# What Does This VOC Family Protein Ask of a Binder?

The target is a VOC family protein from Campylobacterales.

Target sequence: MLKLRHIGIVVRNLSESILFYQDLFSLVINKQMIEEGKYVENLVGIKNASIHWAKLEAKDGTIIELLEYKNNEHKEKDNYTSNRLGCSHIAVSVKNIDETYKKLLSYNCKCNSEPLLSPDGKVKVMYAHDIDGTILEIVEEL

Starting binder, the first working design: MISKEDKKIAKALIDVLMEILTILDQEEMEEEESEEDDEEREFFRFLKEIIYAIARFLIRLLRKN

Folding the sequences together gives this model.
Amino acid sequence: MLKLRHIGIVVRNLSESILFYQDLFSLVINKQMIEEGKYVENLVGIKNASIHWAKLEAKDGTIIELLEYKNNEHKEKDNYTSNRLGCSHIAVSVKNIDETYKKLLSYNCKCNSEPLLSPDGKVKVMYAHDIDGTILEIVEEL
Amino acid sequence: MISKEDKKIAKALIDVLMEILTILDQEEMEEEESEEDDEEREFFRFLKEIIYAIARFLIRLLRKN
């Protein structure tokens, strides 16, 4: 049976992203590591890769992994929209989407809208970018 | 917009805030083991909110163009 293991997100700075995801989603650090050397280079297909990563755990055991590549220049993705082929987003349920929205604004993150009520009245939803442009779908169950 | 020195200070402050949050999370977990709603749990929550407010400001500064 298939089991989702984790979601990996590449970030510009590991410490900043750990704080961001802990602040927004109350995740706790499960593990942190530095991986480098020939095995890692072959695994990711990037020469001289040195990856500093952290696994953040939600209460249900779901893992979000944050990865910072230390020795490699990052490719910036300006104007990243959800309809780009190959694009993925991460959907997270939160207790108070209006509070999450205020925090996103405080970080100066791009928010496509304020939280919007679904037509059936069952959820409030918004799409936003994290501090590095990763697309987040944020949902409050009503 | 911010200087190299200001960025260095902001990054150092972020590291300190992470250390403080680790300590506060440990203290909060010890209180939950007592199974009581008390003022100490609310105090830790309040402190964490202040620390995150500072973190938001610092991260926003570091990410200005």

Every structure and every binding outcome below is computed; none has been measured.

## Isoleucine in place of Leu21, glutamate in place of Arg56, methionine in place of Arg60

What happens if isoleucine takes the place of Leu21 on the binder's first helix, while on the second helix glutamate replaces Arg56 and methionine replaces Arg60?

Prediction: the variant is strongly disfavored by the calculation, and the working design stays. Arg56 had a salt bridge with target Asp23 and packed against Lys103, Ser106 and Tyr107; Arg60 lay against Asn108, and Leu21 just touched Leu19. The variant has no reliable modelled placement, so its new contacts can't be read. A likely factor is the reversed charge at 56, which sets an acid near Asp23.

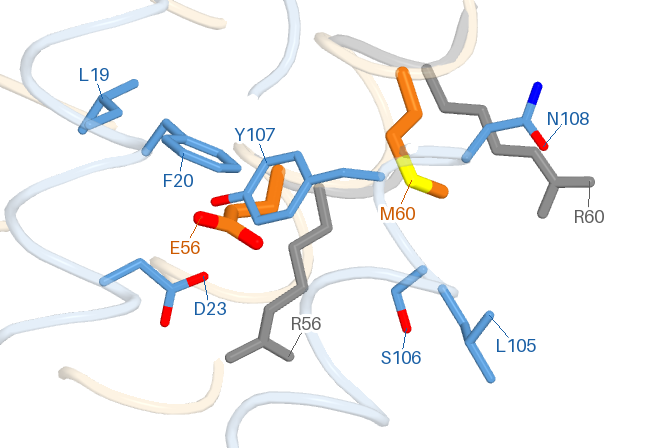
Glutamate in place of Arg56 and methionine in place of Arg60, laid onto the earlier design's pose, near target Asp23, Ser106, Tyr107 and Asn108; old side chains are gray, new ones orange and target residues blue. In every panel, a dashed line is a polar contact in that particular model; the text counts only contacts that most of the models share.

## Tyrosine in place of Ile14, histidine in place of Tyr52

Can helix 1 take a tyrosine in place of Ile14 while helix 2 takes a histidine in place of Tyr52?

Prediction: binding is much weaker, and the pair is dropped. Ile14 packed on target Glu16 and Leu19, and Tyr52 on Gln22 and Asp23. With both changed, the model finds no trustworthy pose. Perhaps the larger, more polar tyrosine suits Ile14's place poorly, but the two changes can't be separated.

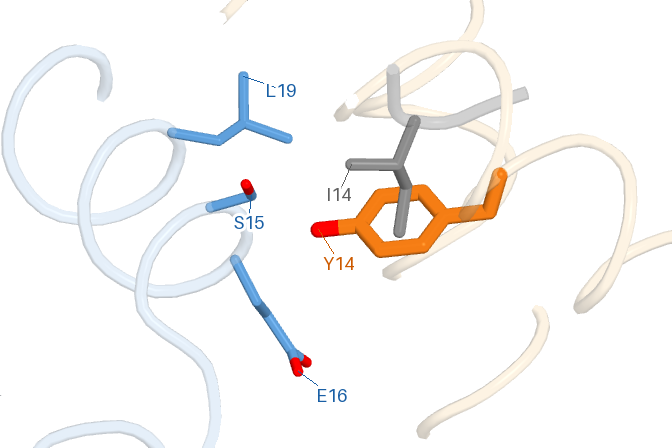
Tyrosine in place of Ile14, with target Ser15, Glu16 and Leu19.

## Leucine in place of Tyr52, leucine in place of Arg56

Both changes are on helix 2. Is more greasy surface, leucine for Tyr52 and for Arg56, a good trade?

Prediction: binding is reduced, and the working design stands. Leu56 packs on target Leu19 and Asp23, but the salt bridge with Asp23 and the packing on Lys103, Ser106 and Tyr107 are gone. Leu52 only grazes Leu19. The binder shifts: Arg60 leaves Asn108, forming a salt bridge with Asp23 and a hydrogen bond to Ser106, while Ile59 trades Ile131 for Leu19. Leucine has no charge to offer Asp23, which probably matters, even with Arg60 partly stepping in.

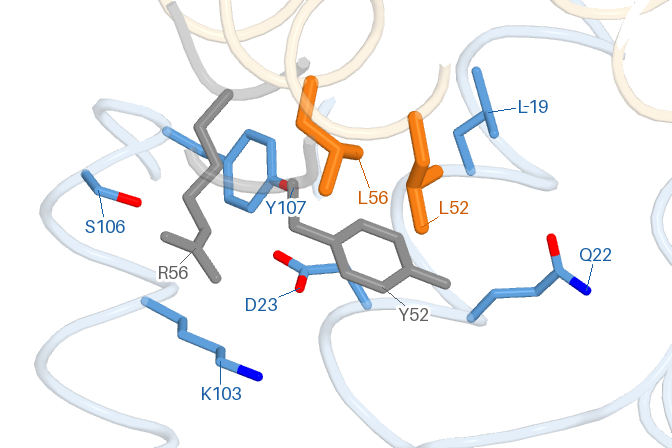
Leucine in place of Tyr52 and of Arg56, with target Leu19, Gln22, Asp23, Lys103, Ser106 and Tyr107.

## Glutamate in place of Asp15, leucine in place of Glu49, alanine in place of Ile59

Here Asp15 on helix 1 becomes the longer acid glutamate, and on helix 2 leucine replaces Glu49 and alanine replaces Ile59. Does the combination pay?

Prediction: it is expected to hurt, and nothing is carried forward. Glu15 gains a hydrogen bond to target Ser15, and position 49 no longer sits near the like-charged Glu99. But Ile59 had packed on Glu16, Tyr107 and Ile131, whereas Ala59 just grazes Leu19 and Tyr107. The pose moves, and Ile14 loses its packing on Glu16. The small alanine probably leaves too little greasy surface, though the blame can't be assigned to it alone.

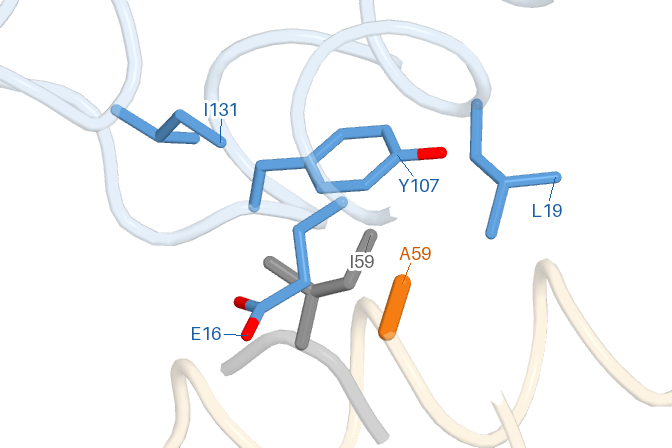
Alanine in place of Ile59, with target Glu16, Leu19, Tyr107 and Ile131.

## Valine in place of Ile14, glycine in place of Ile59, glutamate in place of Arg60

Suppose helix 1 has valine in place of Ile14, and helix 2 has glycine in place of Ile59 and glutamate in place of Arg60. How much can be trimmed?

Prediction: the variant is computed to be highly unfavorable, so the working design is unchanged. Ile14 had covered target Glu16 and Leu19, Ile59 had covered Glu16, Tyr107 and Ile131, and Arg60 had packed on Asn108. No dependable pose replaces these contacts. Two greasy side chains shrink at once, a plausible cause, but the charge reversal at 60 is mixed in.

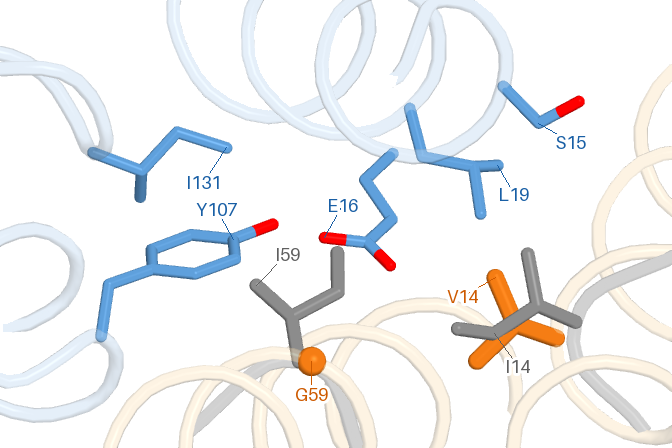
Valine in place of Ile14 and glycine in place of Ile59, laid onto the earlier design's pose, with target Ser15, Glu16, Leu19, Tyr107 and Ile131.

## Isoleucine in place of Val16, alanine in place of Ile51, phenylalanine in place of Tyr52

Does Tyr52 need its hydroxyl? Phenylalanine replaces it on helix 2, along with alanine for Ile51 there and isoleucine for Val16 on helix 1.

Prediction: binding is essentially unchanged, and the working design is kept. Positions 16 and 51 have no lasting contact with the target before or after. Phe52 packs on target Gln22 and Asp23, just as Tyr52 did. The aromatic ring, which both residues share, may be what counts there.

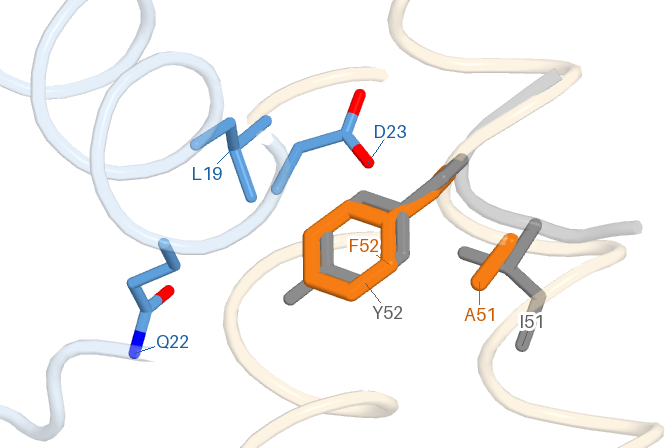
Phenylalanine in place of Tyr52 and alanine in place of Ile51, with target Leu19, Gln22 and Asp23.

## Valine in place of Ile14, phenylalanine in place of Leu62, serine in place of Arg63

What if valine replaces Ile14 on helix 1, while near the end of helix 2 phenylalanine replaces Leu62 and serine replaces Arg63?

Prediction: the calculation puts this variant far behind, and it is set aside. Arg63 had salt bridges with target Glu16 and Asp132 and a hydrogen bond to the backbone of Ile131; Ser63 merely brushes Ile131. Val14 rests on Ser15 and Glu16 but no longer on Leu19, and Phe62 finds no stable contact. Serine is short and uncharged, so the lost salt bridges are a reasonable suspect among three changes.

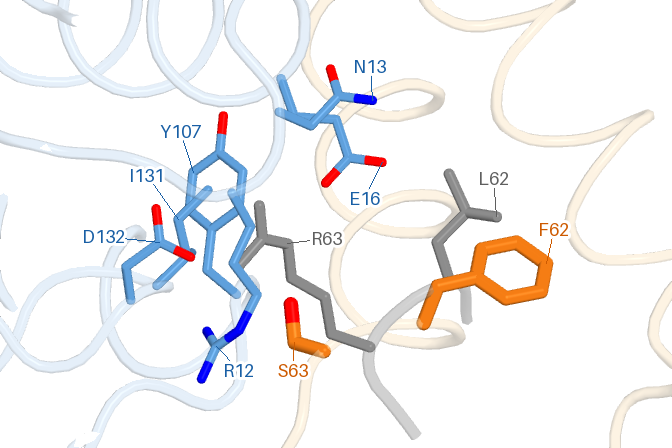
Serine in place of Arg63 and phenylalanine in place of Leu62, with target Arg12, Glu16, Tyr107, Ile131 and Asp132.

## Lysine in place of Leu62, aspartate in place of Arg63

Could the positive charge simply move over by one residue on helix 2, with lysine in place of Leu62 and aspartate in place of Arg63?

Prediction: binding is much reduced, and the working design remains. Both new residues do find partners: Lys62 forms a salt bridge with target Glu16, and Asp63 one with Arg12. What goes is Arg63's salt bridge with Asp132 and its hydrogen bond to the backbone of Ile131. A negative residue probably sits badly in a place that had served Glu16 and Asp132.

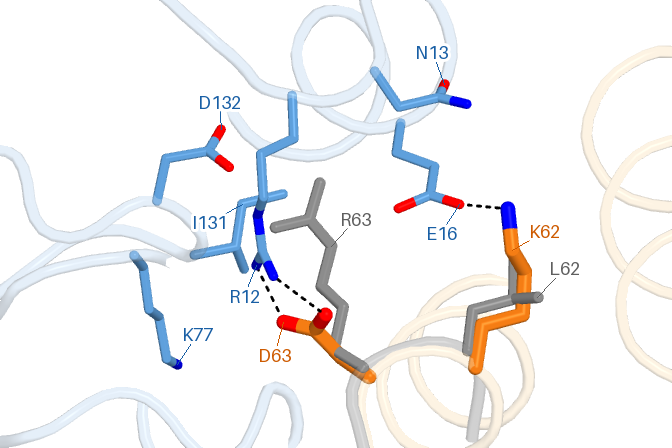
Aspartate in place of Arg63 and lysine in place of Leu62, with target Arg12, Glu16, Lys77, Ile131 and Asp132.

## Leucine in place of Tyr52, lysine in place of Arg60, methionine in place of Leu62

All three changes are on helix 2 and look mild: leucine for Tyr52, lysine for Arg60, methionine for Leu62. Are they?

Prediction: no, the variant is heavily disfavored and goes no further. Lys60 packs on target Asn108 as Arg60 did, and Met62 touches Glu16 as lightly as Leu62 did. Leu52 keeps Asp23 but loses Gln22, and Ile59 comes off Ile131. Elsewhere there are gains, including a hydrogen bond from Asp25 to Gln22. Losing the aromatic ring at 52 may contribute, but these contacts don't account for so large a drop.

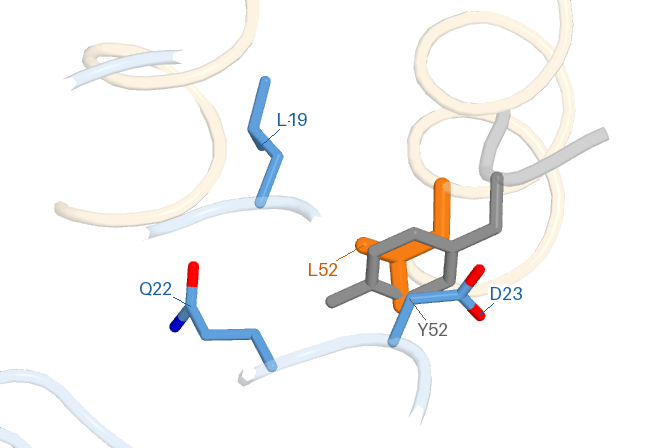
Leucine in place of Tyr52, with target Leu19, Gln22 and Asp23.

## Proline in place of Asp15, glutamine in place of Arg56

Can a neutral, polar glutamine do the work of Arg56 on helix 2, with proline in place of Asp15 on helix 1?

Prediction: the pair is expected to hurt, and the working design holds. Gln56 gains a hydrogen bond to the backbone of target Leu19 and packs on Leu19 and Asp23, but the salt bridge with Asp23 and the contacts with Lys103, Ser106 and Tyr107 are lost. Pro15 has no lasting contact, and Ile59 swaps Ile131 for Leu19. Glutamine's lack of charge is a likely part of the cost; the share due to proline is unknown.

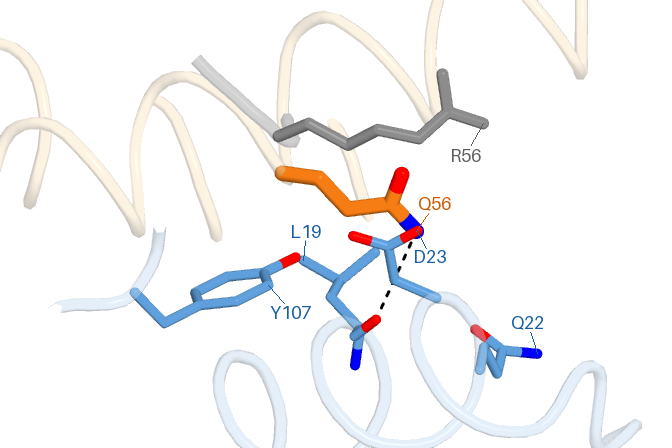
Glutamine in place of Arg56, with the old binder laid onto the new pose, near target Leu19, Gln22, Asp23 and Tyr107.

## Phenylalanine in place of Tyr52, tryptophan in place of Arg60

On helix 2, phenylalanine replaces Tyr52 and a large tryptophan replaces Arg60. Does the target object?

Prediction: binding is about level with the working design, which is retained. Phe52 packs on target Gln22 and Asp23 as Tyr52 did, and Trp60 still lies against Asn108. The binder's Ala55 also comes to rest on Leu19. It seems that a broad side chain can cover Asn108 without a charge.

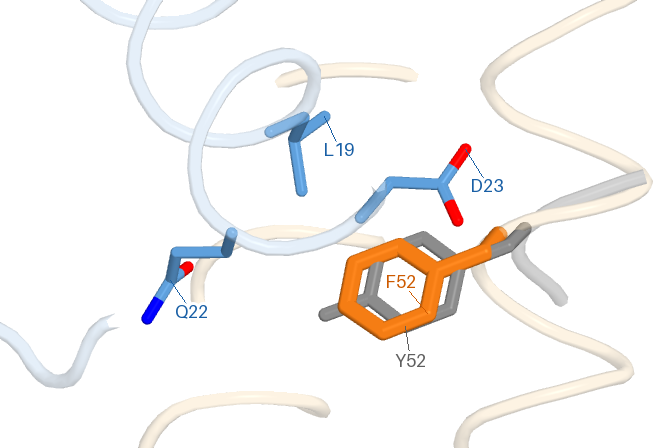
Phenylalanine in place of Tyr52, with target Leu19, Gln22 and Asp23.

## Arginine in place of Met18, aspartate in place of Glu49

Met18 on helix 1 is greasy. What if it becomes a charged arginine, while aspartate replaces Glu49 on helix 2?

Prediction: no real difference is computed, and neither change is carried forward. Arg18 packs on the same target residues as Met18, namely Ser15, Ile18 and Leu19, and adds hydrogen bonds to Ser15 and Gln32. Asp49 loses Glu49's unhelpful closeness to Glu99. Arginine's long chain can probably cover greasy neighbors while its charged end finds polar ones.

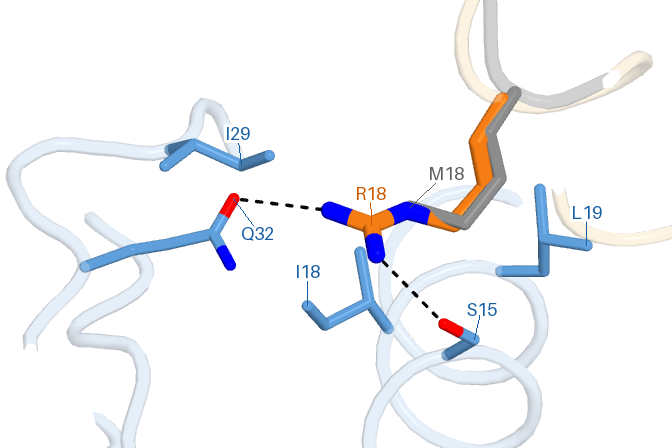
Arginine in place of Met18, with target Ser15, Ile18, Leu19, Ile29 and Gln32.

## Tyrosine in place of Asp15, tyrosine in place of Ile59

Would two tyrosines, one for Asp15 on helix 1 and one for Ile59 on helix 2, give a better grip?

Prediction: binding is far weaker, and the working design stays. Asp15 had only skimmed target Ser15, while Ile59 had packed on Glu16, Tyr107 and Ile131. The model offers no convincing pose for the variant. Tyrosine's extra bulk may be hard to fit at 59, but the change at 15 could share the blame.

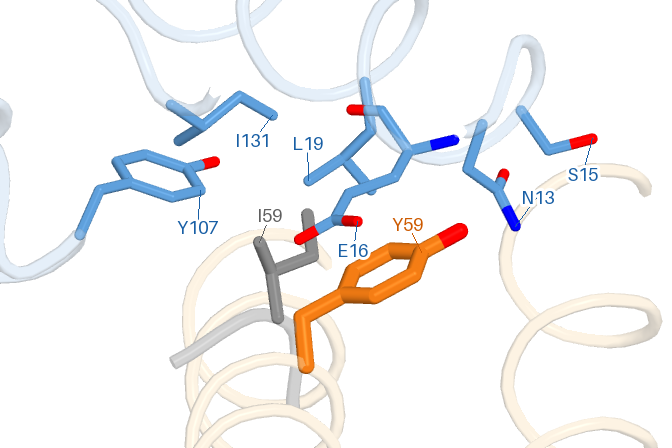
Tyrosine in place of Ile59, with target Glu16, Leu19, Tyr107 and Ile131.

## Asparagine in place of Ile14, histidine in place of Ile59

What if both isoleucines turn polar, with asparagine for Ile14 on helix 1 and histidine for Ile59 on helix 2?

Prediction: the pair is computed to be very unfavorable and is rejected. Ile14 had packed on target Glu16 and Leu19, and Ile59 on Glu16, Tyr107 and Ile131. With both replaced, no pose can be trusted. Polar groups are probably a poor exchange for greasy ones against Leu19 and Ile131.

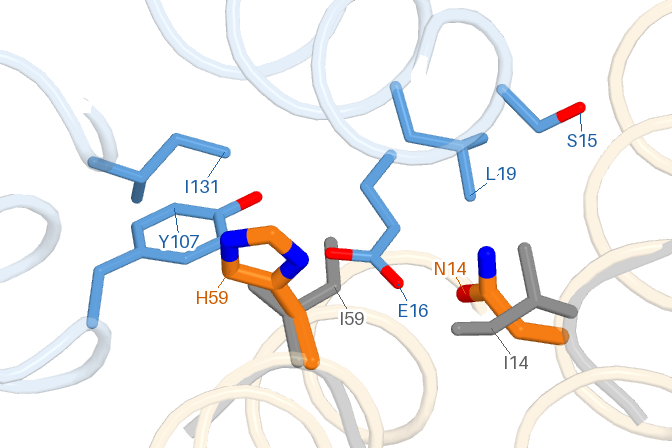
Asparagine in place of Ile14 and histidine in place of Ile59, laid onto the earlier design's pose, with target Ser15, Glu16, Leu19, Tyr107 and Ile131.

## Valine in place of Ile14, leucine in place of Arg56

Is a slightly smaller valine for Ile14 on helix 1 tolerable alongside leucine for Arg56 on helix 2?

Prediction: binding is weaker, and the working design is unchanged. Val14 only skims target Ser15, Glu16 and Leu19. Leu56 packs on Leu19 and Asp23 without the salt bridge, and Arg60 loses Asn108. Tyr52 gains a hydrogen bond to the backbone of Asp23, which evidently doesn't make up the difference. The missing charge at 56 is again a likely factor.

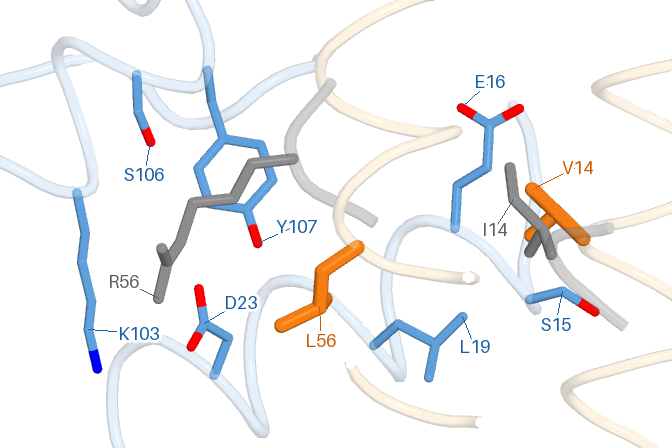
Leucine in place of Arg56 and valine in place of Ile14, with target Ser15, Glu16, Leu19, Asp23, Lys103, Ser106 and Tyr107.

## Leucine in place of Met18, glutamine in place of Asp25

Both changes are on helix 1: leucine for Met18, and neutral glutamine for the acidic Asp25. Do they matter?

Prediction: binding is improved, and both changes are carried forward into a new working design. Leu18 packs on target Ser15, Ile18 and Leu19, exactly as Met18 did. Asp25 had no lasting contact, while Gln25 lightly touches Gln22, Leu27 and Val28. An uncharged side chain may sit more easily beside these uncharged residues, but the gain belongs to the pair.

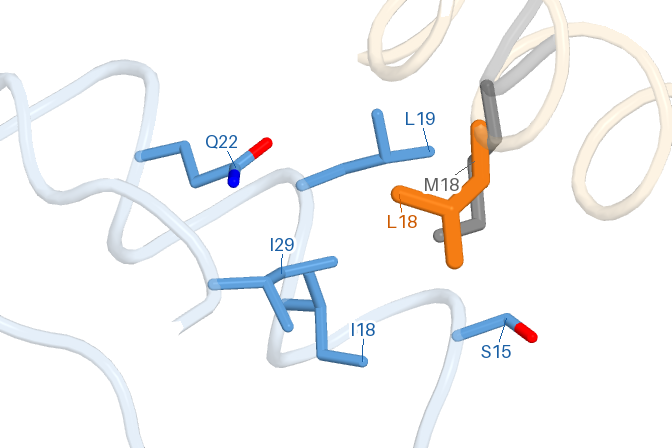
Leucine in place of Met18, with target Ser15, Ile18, Leu19, Gln22 and Ile29.

## Tyrosine in place of Ile59, serine in place of Arg60

The working design now has Leu18 and Gln25. On its helix 2, what do tyrosine for Ile59 and serine for Arg60 do?

Prediction: binding is sharply reduced, and neither change is kept. Tyr59 packs on target Glu16, Tyr107 and Ile131, just as Ile59 did. Arg60 had a hydrogen bond to the backbone of Ser106 and packed on Asn108; Ser60 only grazes both. Serine's short side chain may explain that loss, but the contacts alone don't explain so steep a fall.

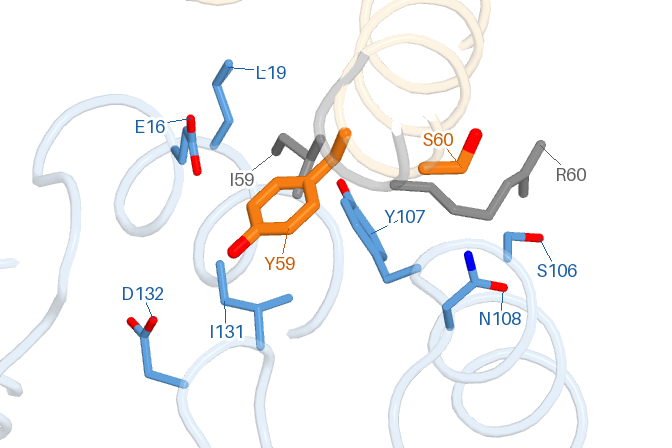
Tyrosine in place of Ile59 and serine in place of Arg60, with target Glu16, Leu19, Ser106, Tyr107, Asn108 and Ile131.

## Isoleucine in place of Ala10, valine in place of Leu21, histidine in place of Ala55

Isoleucine replaces Ala10 and valine replaces Leu21 on helix 1, while histidine replaces the small Ala55 in the middle of helix 2. Is there room?

Prediction: the variant is favored by the calculation, and all three changes join the working design. Ala55 had barely met target Leu19; His55 packs on Glu16, Leu19 and Tyr107 and forms a hydrogen bond to the backbone of Glu16. Val21 packs on Leu19, which Leu21 had only touched, and Ile10 makes no lasting contact. Histidine's larger, polar ring offers more to this surface than alanine can, a likely source of the gain, though it isn't tested alone.

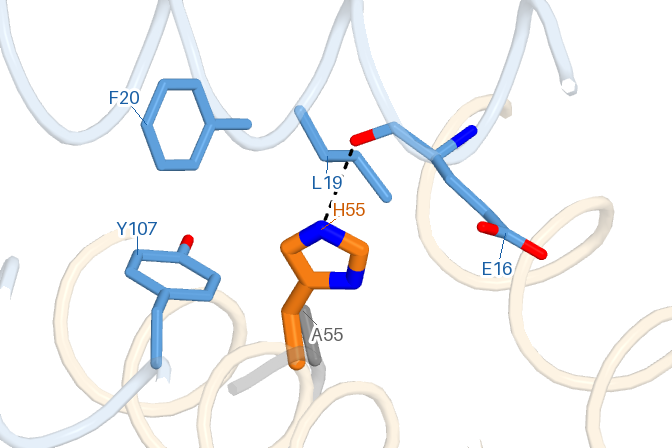
Histidine in place of Ala55, with target Glu16, Leu19, Phe20 and Tyr107.

## The best design

This last variant is the overall best. It differs from the starting binder by Ile10, Leu18, Val21, Gln25 and His55, and its predicted binding is stronger.

Final design: MISKEDKKIIKALIDVLLEIVTILQQEEMEEEESEEDDEEREFFRFLKEIIYAIHRFLIRLLRKN

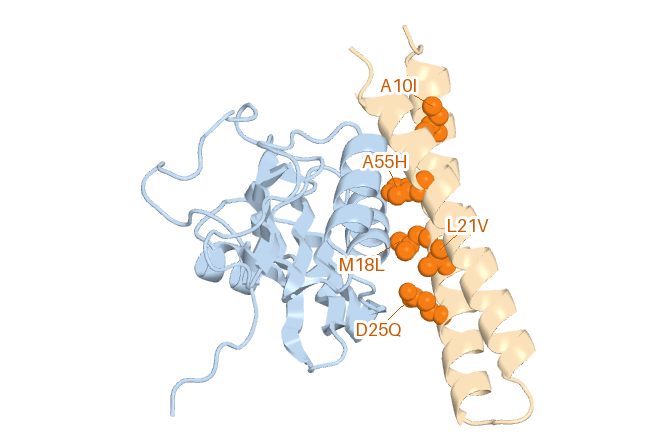
The whole final complex, with the target pale blue, the binder pale orange and the side chains that differ from the start shown as orange spheres.

## What this target wants from a binder

The predictions favor two helices that lay greasy side chains around target Leu19 and place positive charge near its acids. Most changes were tried in company, so these lessons are leanings, not proofs.

At 14 and 59, keep isoleucine. Every replacement tried at either position, whether smaller, larger or more polar, is in a variant that loses. At 52, keep an aromatic ring: phenylalanine matches tyrosine in both of its variants, while those with leucine or histidine fall behind.

At 56, keep arginine, which reaches Asp23, Lys103, Ser106 and Tyr107; glutamate, leucine and glutamine all appear in weaker variants. At 63, arginine also looks valuable, since the variants with serine or aspartate drop sharply. Position 60 is less clear: tryptophan is tolerated beside Phe52, but methionine, glutamate, lysine and serine all come in losing combinations.

Position 18 accepts methionine or arginine about equally, and leucine is part of an improvement. Glutamine at 25, and histidine at 55 with valine at 21, also belong to improved variants, so a neutral polar residue near Val28 and a polar ring near Glu16 and Tyr107 are reasonable choices.

What should be avoided? Trimming or polarizing the isoleucines, removing the positive charge at 56 or 63, and judging a change by its contact partners alone: tyrosine at 59 can keep all of them in a variant that still fares far worse.